The target is a helix-turn-helix DNA binding domain.

Target sequence: MTTTHVHVYRESREARNKRIAITAIDLLTRIVAGDISDPAAALARFHQERINEHVYWTQPSTMPYDPDQWLTANEMAEIADVEPGTVQKWNHRGYITSSEAHDGTKLYNVGEVNRLLAKRQRRQD

Starting minibinder: SKEELRKKIKEMREMLKEISEAEEEAKKAEDEGEEEAEEAKEAREKAMMFLLDMISDSIDYAVKNL

Predicted complex (target, then binder):
Amino acid sequence: MTTTHVHVYRESREARNKRIAITAIDLLTRIVAGDISDPAAALARFHQERINEHVYWTQPSTMPYDPDQWLTANEMAEIADVEPGTVQKWNHRGYITSSEAHDGTKLYNVGEVNRLLAKRQRRQD
Amino acid sequence: SKEELRKKIKEMREMLKEISEAEEEAKKAEDEGEEEAEEAKEAREKAMMFLLDMISDSIDYAVKNL
């Protein structure tokens, strides 16, 4: 593969976070100024752009990441970056609880999963 | 309210300015062959994490109130 005359720089985590911060502050400024016709859509696009670069913390808490929210194994697996079977195994072993949607689909609690992940992180550190 | 969010935005911009100034100072030291002190690097990183937390809170606030 032939590279261009300019080297492709790997963006450091620090540089990425600064760029994200600048972008977010500018967007919030435009929203407050009334310069954005659909602020919710603009924030959703901003978050999607961050997902494309594997940054997930920009999701508003009133979306799937609300700790009181209940999600399917597939949805939770995407948030937790694990396989859906792992979420089901956690429930089977009693680490997290489940509930049912009206159609019988099992749901799992975001807050419980977040606490489990934080606990596992401390043990591995 | 809008006024509360404007206040948060001002604070975030001030923090970003301070972080940017610290980054510029660190880059200048590196260009001169000096290594940034570990404490200064940790302080800058902590400030950035705090700023990102404020941004996350402000996005959340905007969705709920605007």
């Amino acid at each position: 593969m032939t590279t261009t005359h300019v080297h492709v720089y790997r963006e450091s985590r620090e540089a990425r976070n600064k760029r994200i911060a600048i972008t977010a502050i500018d967007l919030l400024t435009r929203i407050v100024a009334g310069d954005i016709s659909d602020p919710a859509a603009a924030l959703a696009r901003f978050h999607q752009e961050r997902i494309n670069e594997h940054v997930y913390w920009t999701q508003p808490s009133t979306m799937p990441y609300d700790p009181d929210q209940w999600l399917t194994a597939n949805e939770m697996a995407e948030i937790a970056d694990v396989e859906p079977g792992t979420v089901q195994k956690w429930n089977h072993r009693g680490y997290i609880t489940s509930s049912e949607a009206h159609d019988g689909t099992k749901l799992y609690n975001v807050g419980e999963v977040n606490r489990l992940l934080a606990k596992r992180q401390r043990r591995q550190d | 309210s809008k006024e509360e969010l404007r206040k948060k935005i001002k604070e975030m911009r001030e923090m970003l300015k301070e972080i940017s100034e610290a980054e510029e100072e660190a880059k200048k030291a590196e260009d001169e062959g000096e290594e940034e002190a570990e404490e200064a690097k940790e302080a800058r990183e902590k400030a950035m994490m705090f700023l990102l937390d404020m941004i996350s809170d402000s996005i959340d606030y905007a969705v709920k109130n605007l």

All structures and changes in binding described here come from computation, not from measurement.

The first round applies R44K and S58D, and predicted affinity stays about the same. Binder Lys44 keeps the salt bridge that arginine makes with target Glu14, so either positive side chain appears to serve. Asp58, like the serine it replaces, only grazes target Leu28. The binder shifts on the target, and the starting design remains the baseline.

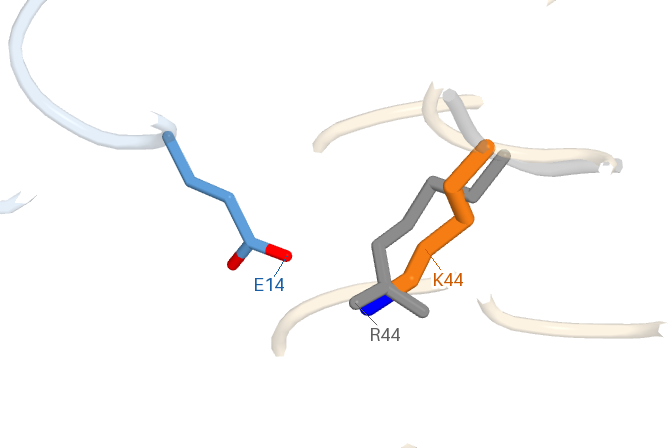
R44K beside target Glu14, with the old binder laid onto the new pose, the old side chain in gray, the new one in orange and target residues in blue. Dashes in these pictures mark polar contacts in a single prediction; the text follows the consensus of the predictions, so the two can differ.

With I9W and D60N, the modelled interaction gets weaker. Binder Ile9 packs against target Leu28 and Val32, whereas the bulkier tryptophan gives up that greasy contact for a hydrogen bond to target Thr29. Asn60 loses the aspartate's hydrogen bonds to target Ser61, and the binder moves. Either loss could contribute, and neither mutation is kept.

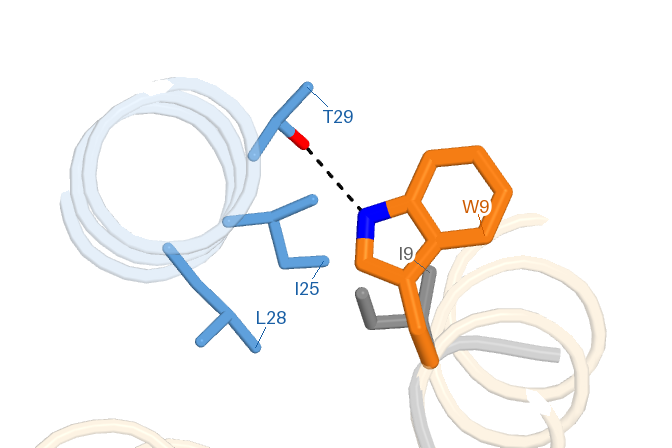
I9W near target Ile25, Leu28 and Thr29, with the old binder superimposed on the new pose.

L16V and I55Y together leave the modelled interface about as good as before. The shorter Val16 still reaches target Lys18 and Ile22. Binder position 55 trades packing on target Ala21 and Ile25 for packing on Ala24, so the aromatic ring seems to be accommodated without a net gain. The baseline stands.

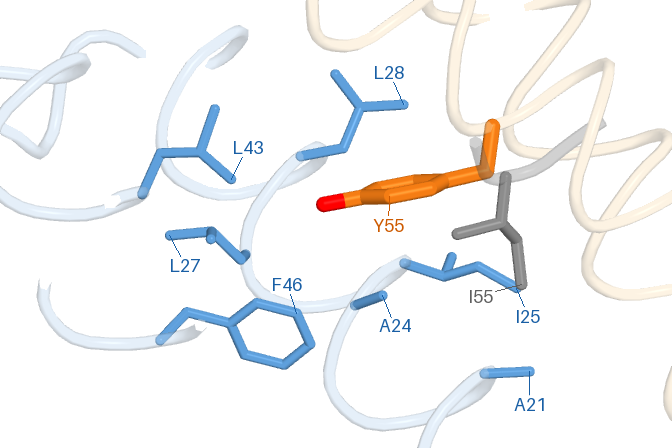
I55Y among target Ala21, Ala24, Ile25 and Leu28.

Next come M49F and D60E, whose predicted effect is neutral. Binder Met49 only brushes target Asn17, and phenylalanine finds no lasting partner. Glu60 drops the hydrogen bonds to target Ser61 as the binder shifts, which suggests that those bonds are dispensable or that new packing elsewhere offsets them. The pair is not adopted.

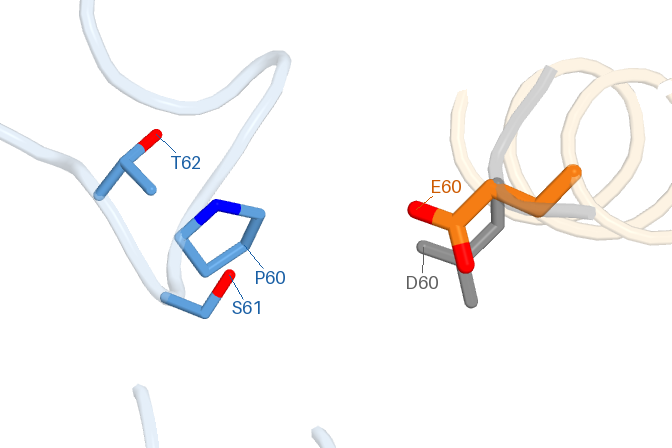
D60E near target Pro60, Ser61 and Thr62.

When I55M is combined with A62E, predicted affinity decreases. The flexible Met55 spreads over target Ile20, Ala21, Ala24 and Trp57 but leaves Ile25. Binder Glu62 places a charge at the edge of target Leu28, Ile31 and Leu43, which may be unfavorable. A wider spread of contacts is no guarantee of a gain, and the baseline is unchanged.

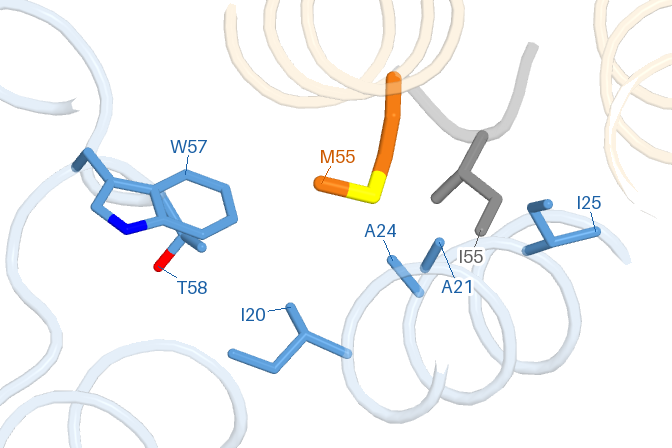
I55M with target Ile20, Ala21, Ala24, Ile25 and Trp57.

R13A and I59V have a negative predicted effect. Binder Arg13 lays its long side chain on target Ile25 and hydrogen-bonds to Thr29, and alanine is too short to do either well. Binder Ile59 packs on target Leu43, Phe46 and Pro60, of which valine retains only Phe46. Both mutations remove contacts, and both are discarded.

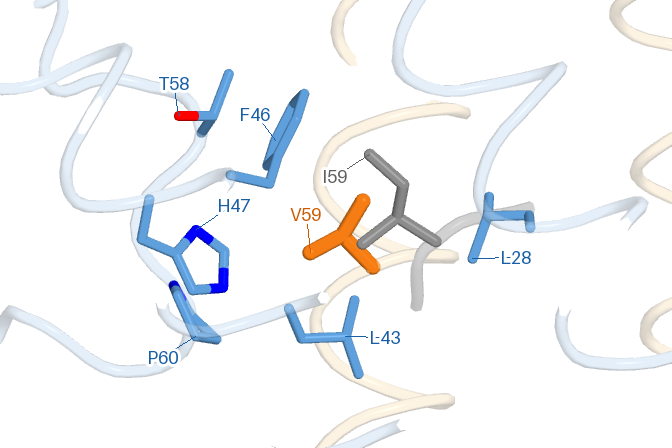
I59V near target Leu43, Phe46 and Pro60.

Pairing R13K with D60E makes no real difference to predicted affinity. Binder Lys13 preserves the packing on target Ile25 without the hydrogen bond to Thr29, hinting that a long side chain matters more here than that bond. Glu60 rests on target Pro60 instead of bonding to Ser61. The starting design continues as the baseline.

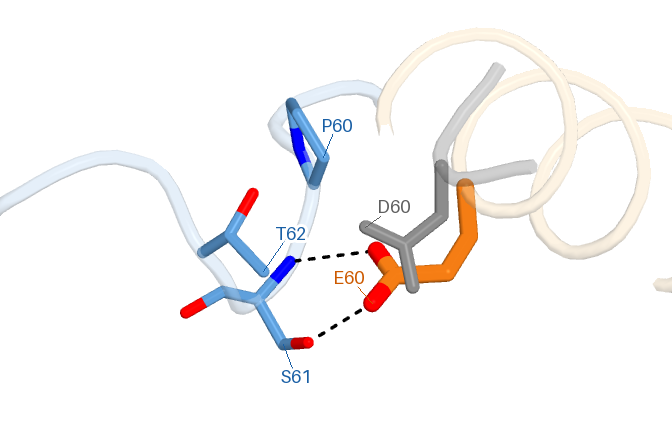
D60E alongside target Pro60, Ser61 and Thr62.

After E23Y and M49Q, the modelled interaction is about as strong as before. Binder Glu23 forms a salt bridge with target Lys18 but also lies near the like-charged Glu14. Tyrosine removes both the attraction and the repulsion and packs on Glu14, while binder Glu24 takes over the bridge. Gln49 makes no steady contact. Neither mutation is carried forward.

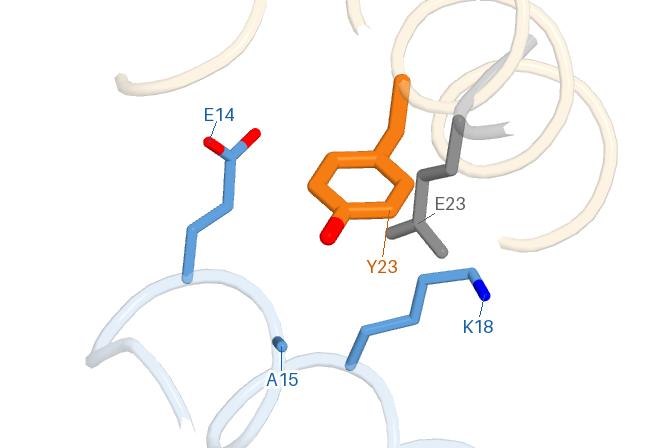
E23Y beside target Glu14, Ala15 and Lys18.

I59V returns with A62K, and predicted affinity holds roughly level. This time binder Val59 settles against target Leu28, Leu43, Phe46 and His47, with a backbone hydrogen bond to His47, while Lys62 merely skims target Ser61. Valine can thus be tolerated, which casts suspicion on R13A in the earlier pairing without proving it responsible. The baseline stays.

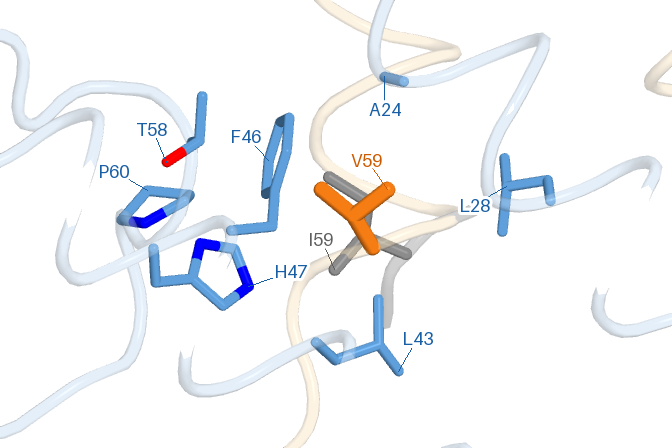
I59V among target Leu28, Leu43, Phe46 and His47.

With L52I and D60E, the modelled interface improves. Binder Leu52 packs on target Asn17 and Trp57, and isoleucine, which branches closer to the backbone, adds Ile20, Ala21 and Thr58. Glu60 leaves target Ser61 and hardly engages anything. The binder repositions, bringing its Met49 onto target Trp57 and its Ile55 onto Ala24, while its first helix loses some packing. D60E has appeared in neutral pairs before, so L52I is the likelier cause, although it is not tested alone. Both mutations enter the new baseline.

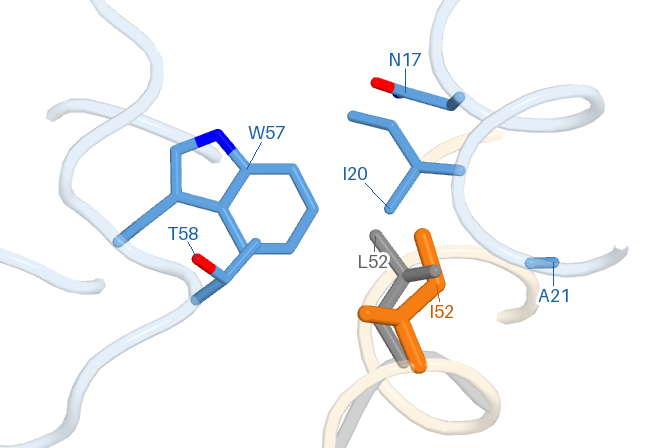
L52I with target Asn17, Ile20, Ala21, Trp57 and Thr58, the old binder overlaid on the new pose.

On this baseline, M49H and I59L make the modelled interaction weaker. Binder Met49 now lies against target Trp57, Asn74, Glu75 and Glu78, and histidine keeps Trp57 while hydrogen-bonding to Asp81. Leu59 touches the same target residues as Ile59, namely Ala24, Leu27, Leu28 and Leu43. Binder Ile52 loses target Ile20, but the contacts do not clearly explain the decline. The pair is dropped.

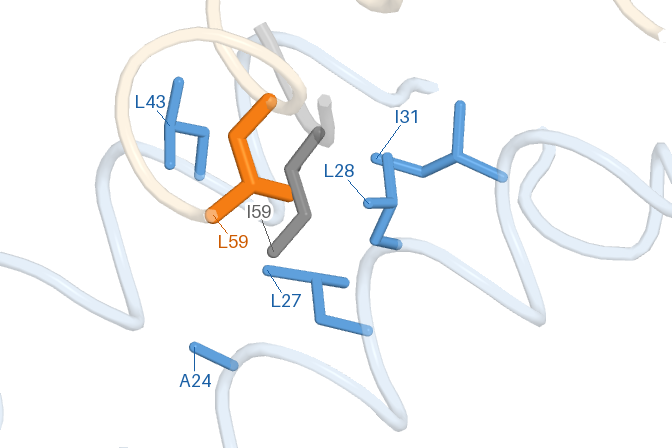
I59L among target Ala24, Leu27, Leu28 and Leu43.

I9A and I59K follow, and predicted affinity decreases sharply. Binder Ala9 cannot maintain the isoleucine's packing on target Leu28 and Val32. Lys59 brings a charged group among target Leu27, Leu28, Leu43 and Phe46, where shedding its water is probably costly. Each mutation plausibly harms a hydrophobic contact, and the baseline is retained.

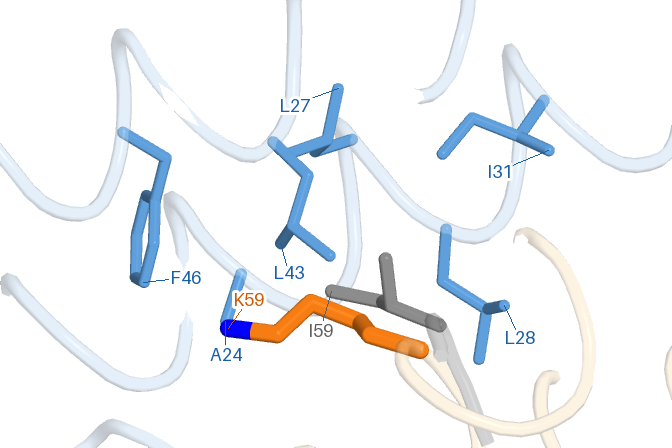
I59K surrounded by target Leu27, Leu28, Leu43 and Phe46.

The combination of E42R and I59R has a strongly negative predicted effect. Binder position 42 loses its backbone hydrogen bond to target Asn74. Arg59 abandons target Ala24, Leu27 and Leu28, keeping Leu43 and reaching toward Gln59, Pro60 and the backbone of Thr58. Together with the lysine result, this suggests that the pocket is a poor place for a positive charge. Neither mutation is kept.

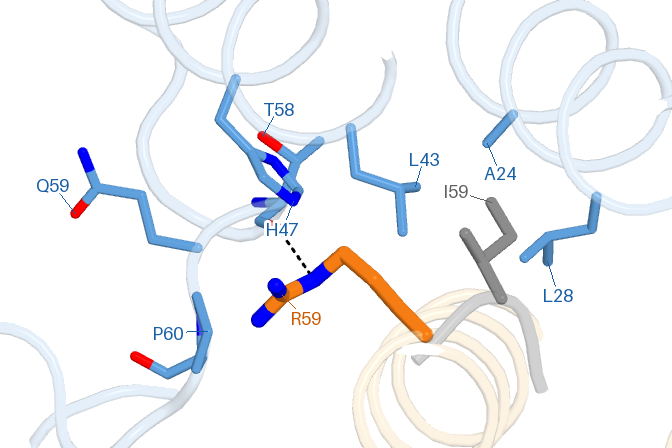
I59R near target Leu43, Thr58, Gln59 and Pro60.

Under E23F and E60M, the modelled interface deteriorates. Binder Phe23 packs on target Glu14 without the glutamate's repulsion, and Met60 stays at the fringe of target Leu43. The binder shifts, and its Glu45 comes close to target Glu14, so one like-charge pairing replaces another. The contacts offer little further explanation, and the baseline holds.

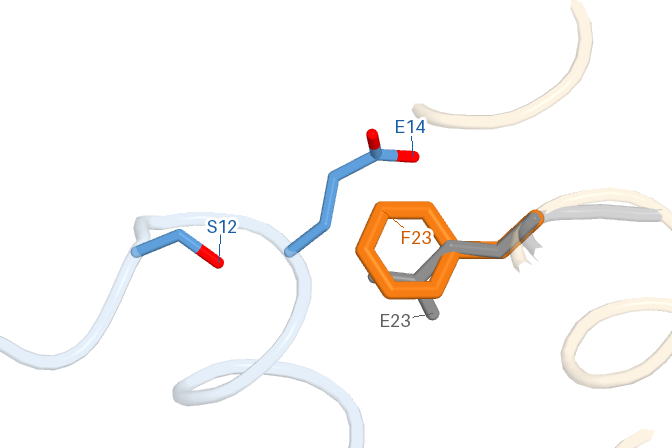
E23F near target Ser12 and Glu14, with the old binder laid onto the new pose.

M48Q arrives with A62W, and predicted affinity decreases. Binder Met48 lies across target Asn17 and Lys18, whereas the polar glutamine turns to Glu14 and bonds to its backbone. Trp62 gains packing on target Ile31, Pro39 and Leu43, but the binder moves, parting its Met49 from target Trp57 and its Ile52 from Ile20. The new contacts may not repay these losses, and the pair is set aside.

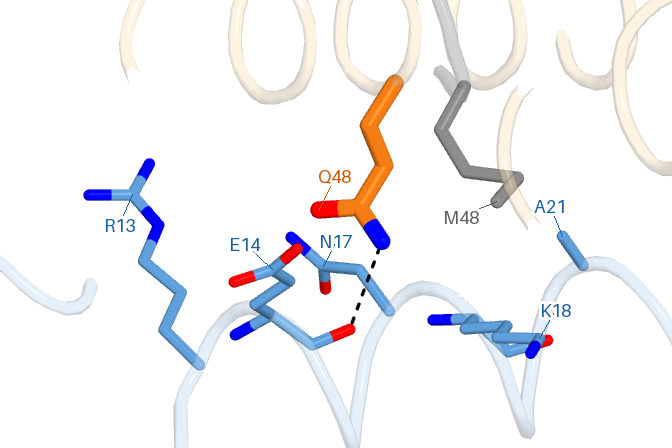
M48Q beside target Glu14, Asn17 and Lys18.

For L16E and I52P, the predicted effect is negative. Binder Glu16 moves from target Ile25, where leucine packs, to Lys18 and Ile22. Pro52 retains only target Trp57 from the isoleucine's broad footprint, and the binder shifts. Proline also lacks the backbone amide hydrogen that a helix needs, so it may disturb the binder's second helix. The baseline is unchanged.

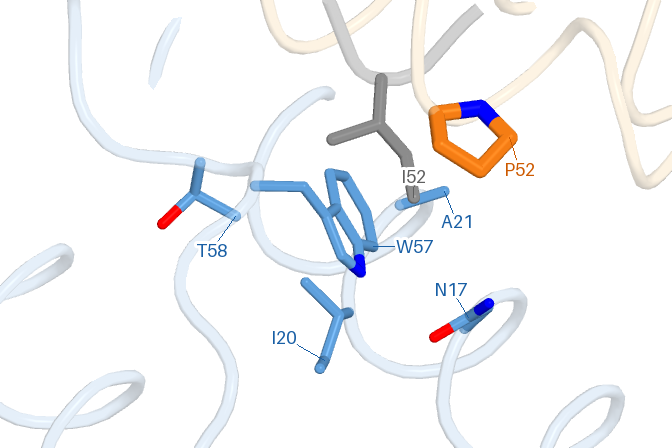
I52P with target Asn17, Ile20, Ala21, Trp57 and Thr58.

R6M is tried with I59L, and the modelled interaction gets weaker. Binder Met6 packs on target Val32, which arginine only brushes. Leu59 keeps target Ala24 and Leu28 but exchanges Leu27 and Leu43 for Phe46, His47 and Thr58 as the binder moves. Both rounds containing Leu59 also part binder Ile52 from target Ile20, so shape may matter at position 59 as well as hydrophobicity. These mutations are left out.

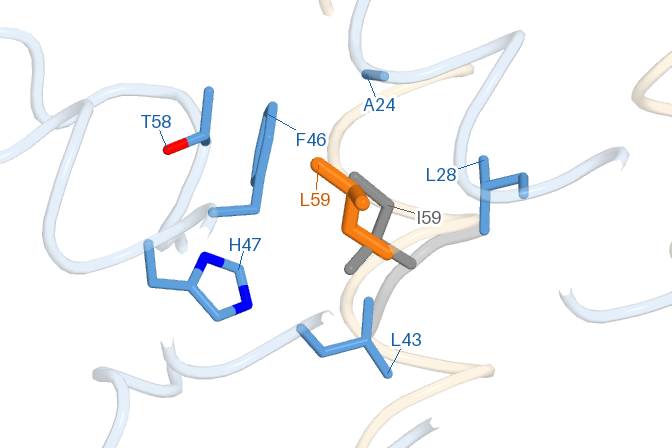
I59L among target Ala24, Leu28, Phe46, His47 and Thr58, the old binder superimposed on the new pose.

With M49H and S56L, predicted affinity increases. Binder His49 keeps target Trp57 and lets go of Asn74, Glu75 and Glu78. Binder Ser56 scarcely reaches target Thr58, whereas leucine packs on both Thr58 and Phe46. Covering that aromatic surface with a hydrophobic side chain is a plausible source of the gain, though the two mutations are not separated. The result also suggests that histidine need not be to blame in its earlier pairing with I59L. Both join the baseline.

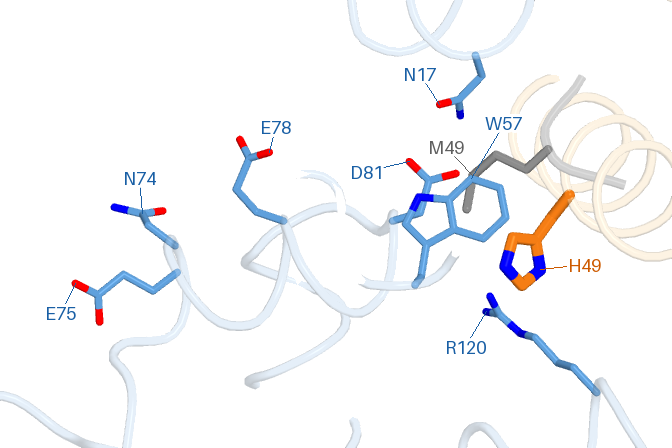
M49H with target Trp57, Asn74, Glu75, Glu78 and Asp81.

S20D and H49F leave predicted affinity essentially unchanged. Binder Asp20 forms a salt bridge with target Lys18, which serine only grazes, and Phe49 packs on target Trp57 as histidine does. An exposed salt bridge may add little because water competes for both charges, and either ring seems acceptable at position 49. The baseline keeps Ser20 and His49.

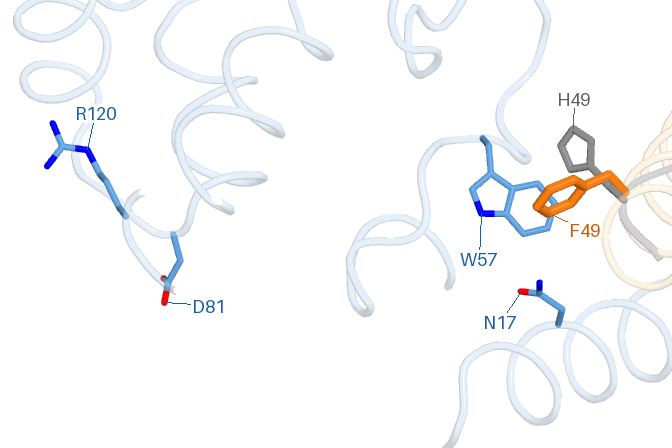
H49F near target Asn17, Trp57, Asp81 and Arg120.

The best design overall carries M49H, L52I, S56L and D60E. Its predicted affinity is much higher than that of the starting design, and its interface is modelled with confidence.

Final sequence: SKEELRKKIKEMREMLKEISEAEEEAKKAEDEGEEEAEEAKEAREKAMHFLIDMILDSIEYAVKNL

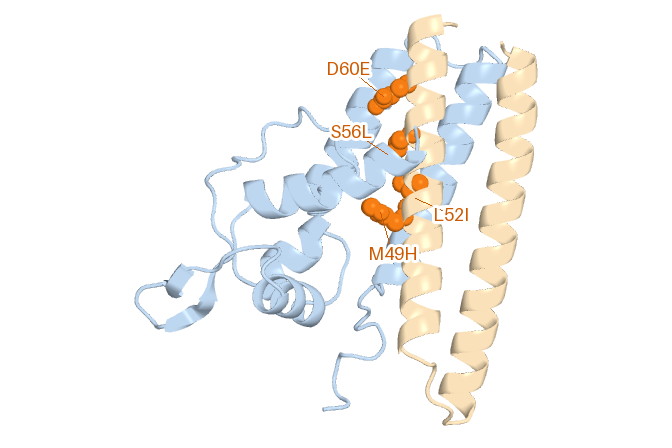
The final complex, with the target in pale blue, the binder in pale orange and the side chains that differ from the start as orange spheres.

Against this target, the predictions favor a continuous hydrophobic face on the binder's second helix. Isoleucine at position 52 covers target Asn17, Ile20, Ala21 and Trp57, Ile55 lies on Ala21, Ala24 and Ile25, and Leu56 reaches Phe46 and Thr58. Position 59 fits among target Ala24, Leu27, Leu28 and Leu43 and appears to prefer a side chain branched near the backbone, with isoleucine retained, valine tolerated in one pairing, and leucine found only in designs predicted to be weaker. Methionine at binder position 48 packs on target Asn17 and Lys18, while position 49 accepts histidine or phenylalanine against Trp57.

On the binder's first helix, the predictions favor isoleucine at position 9 against target Leu28 and Val32, a long arginine or lysine at 13 across Ile25, and a hydrophobic residue at 16 near Ile22. At the rim, either arginine or lysine at binder position 44 pairs with target Glu14, and the hydrogen bonds from position 60 to target Ser61 appear expendable.

Since the mutations come in pairs, the warnings are inferences too. The predictions argue most strongly against a positive charge at binder position 59, and also against proline at 52, a much smaller or larger residue at 9, and alanine at 13. New polar contacts at the edges bring no clear predicted gain, whereas both improvements coincide with fuller hydrophobic packing in the middle of the interface.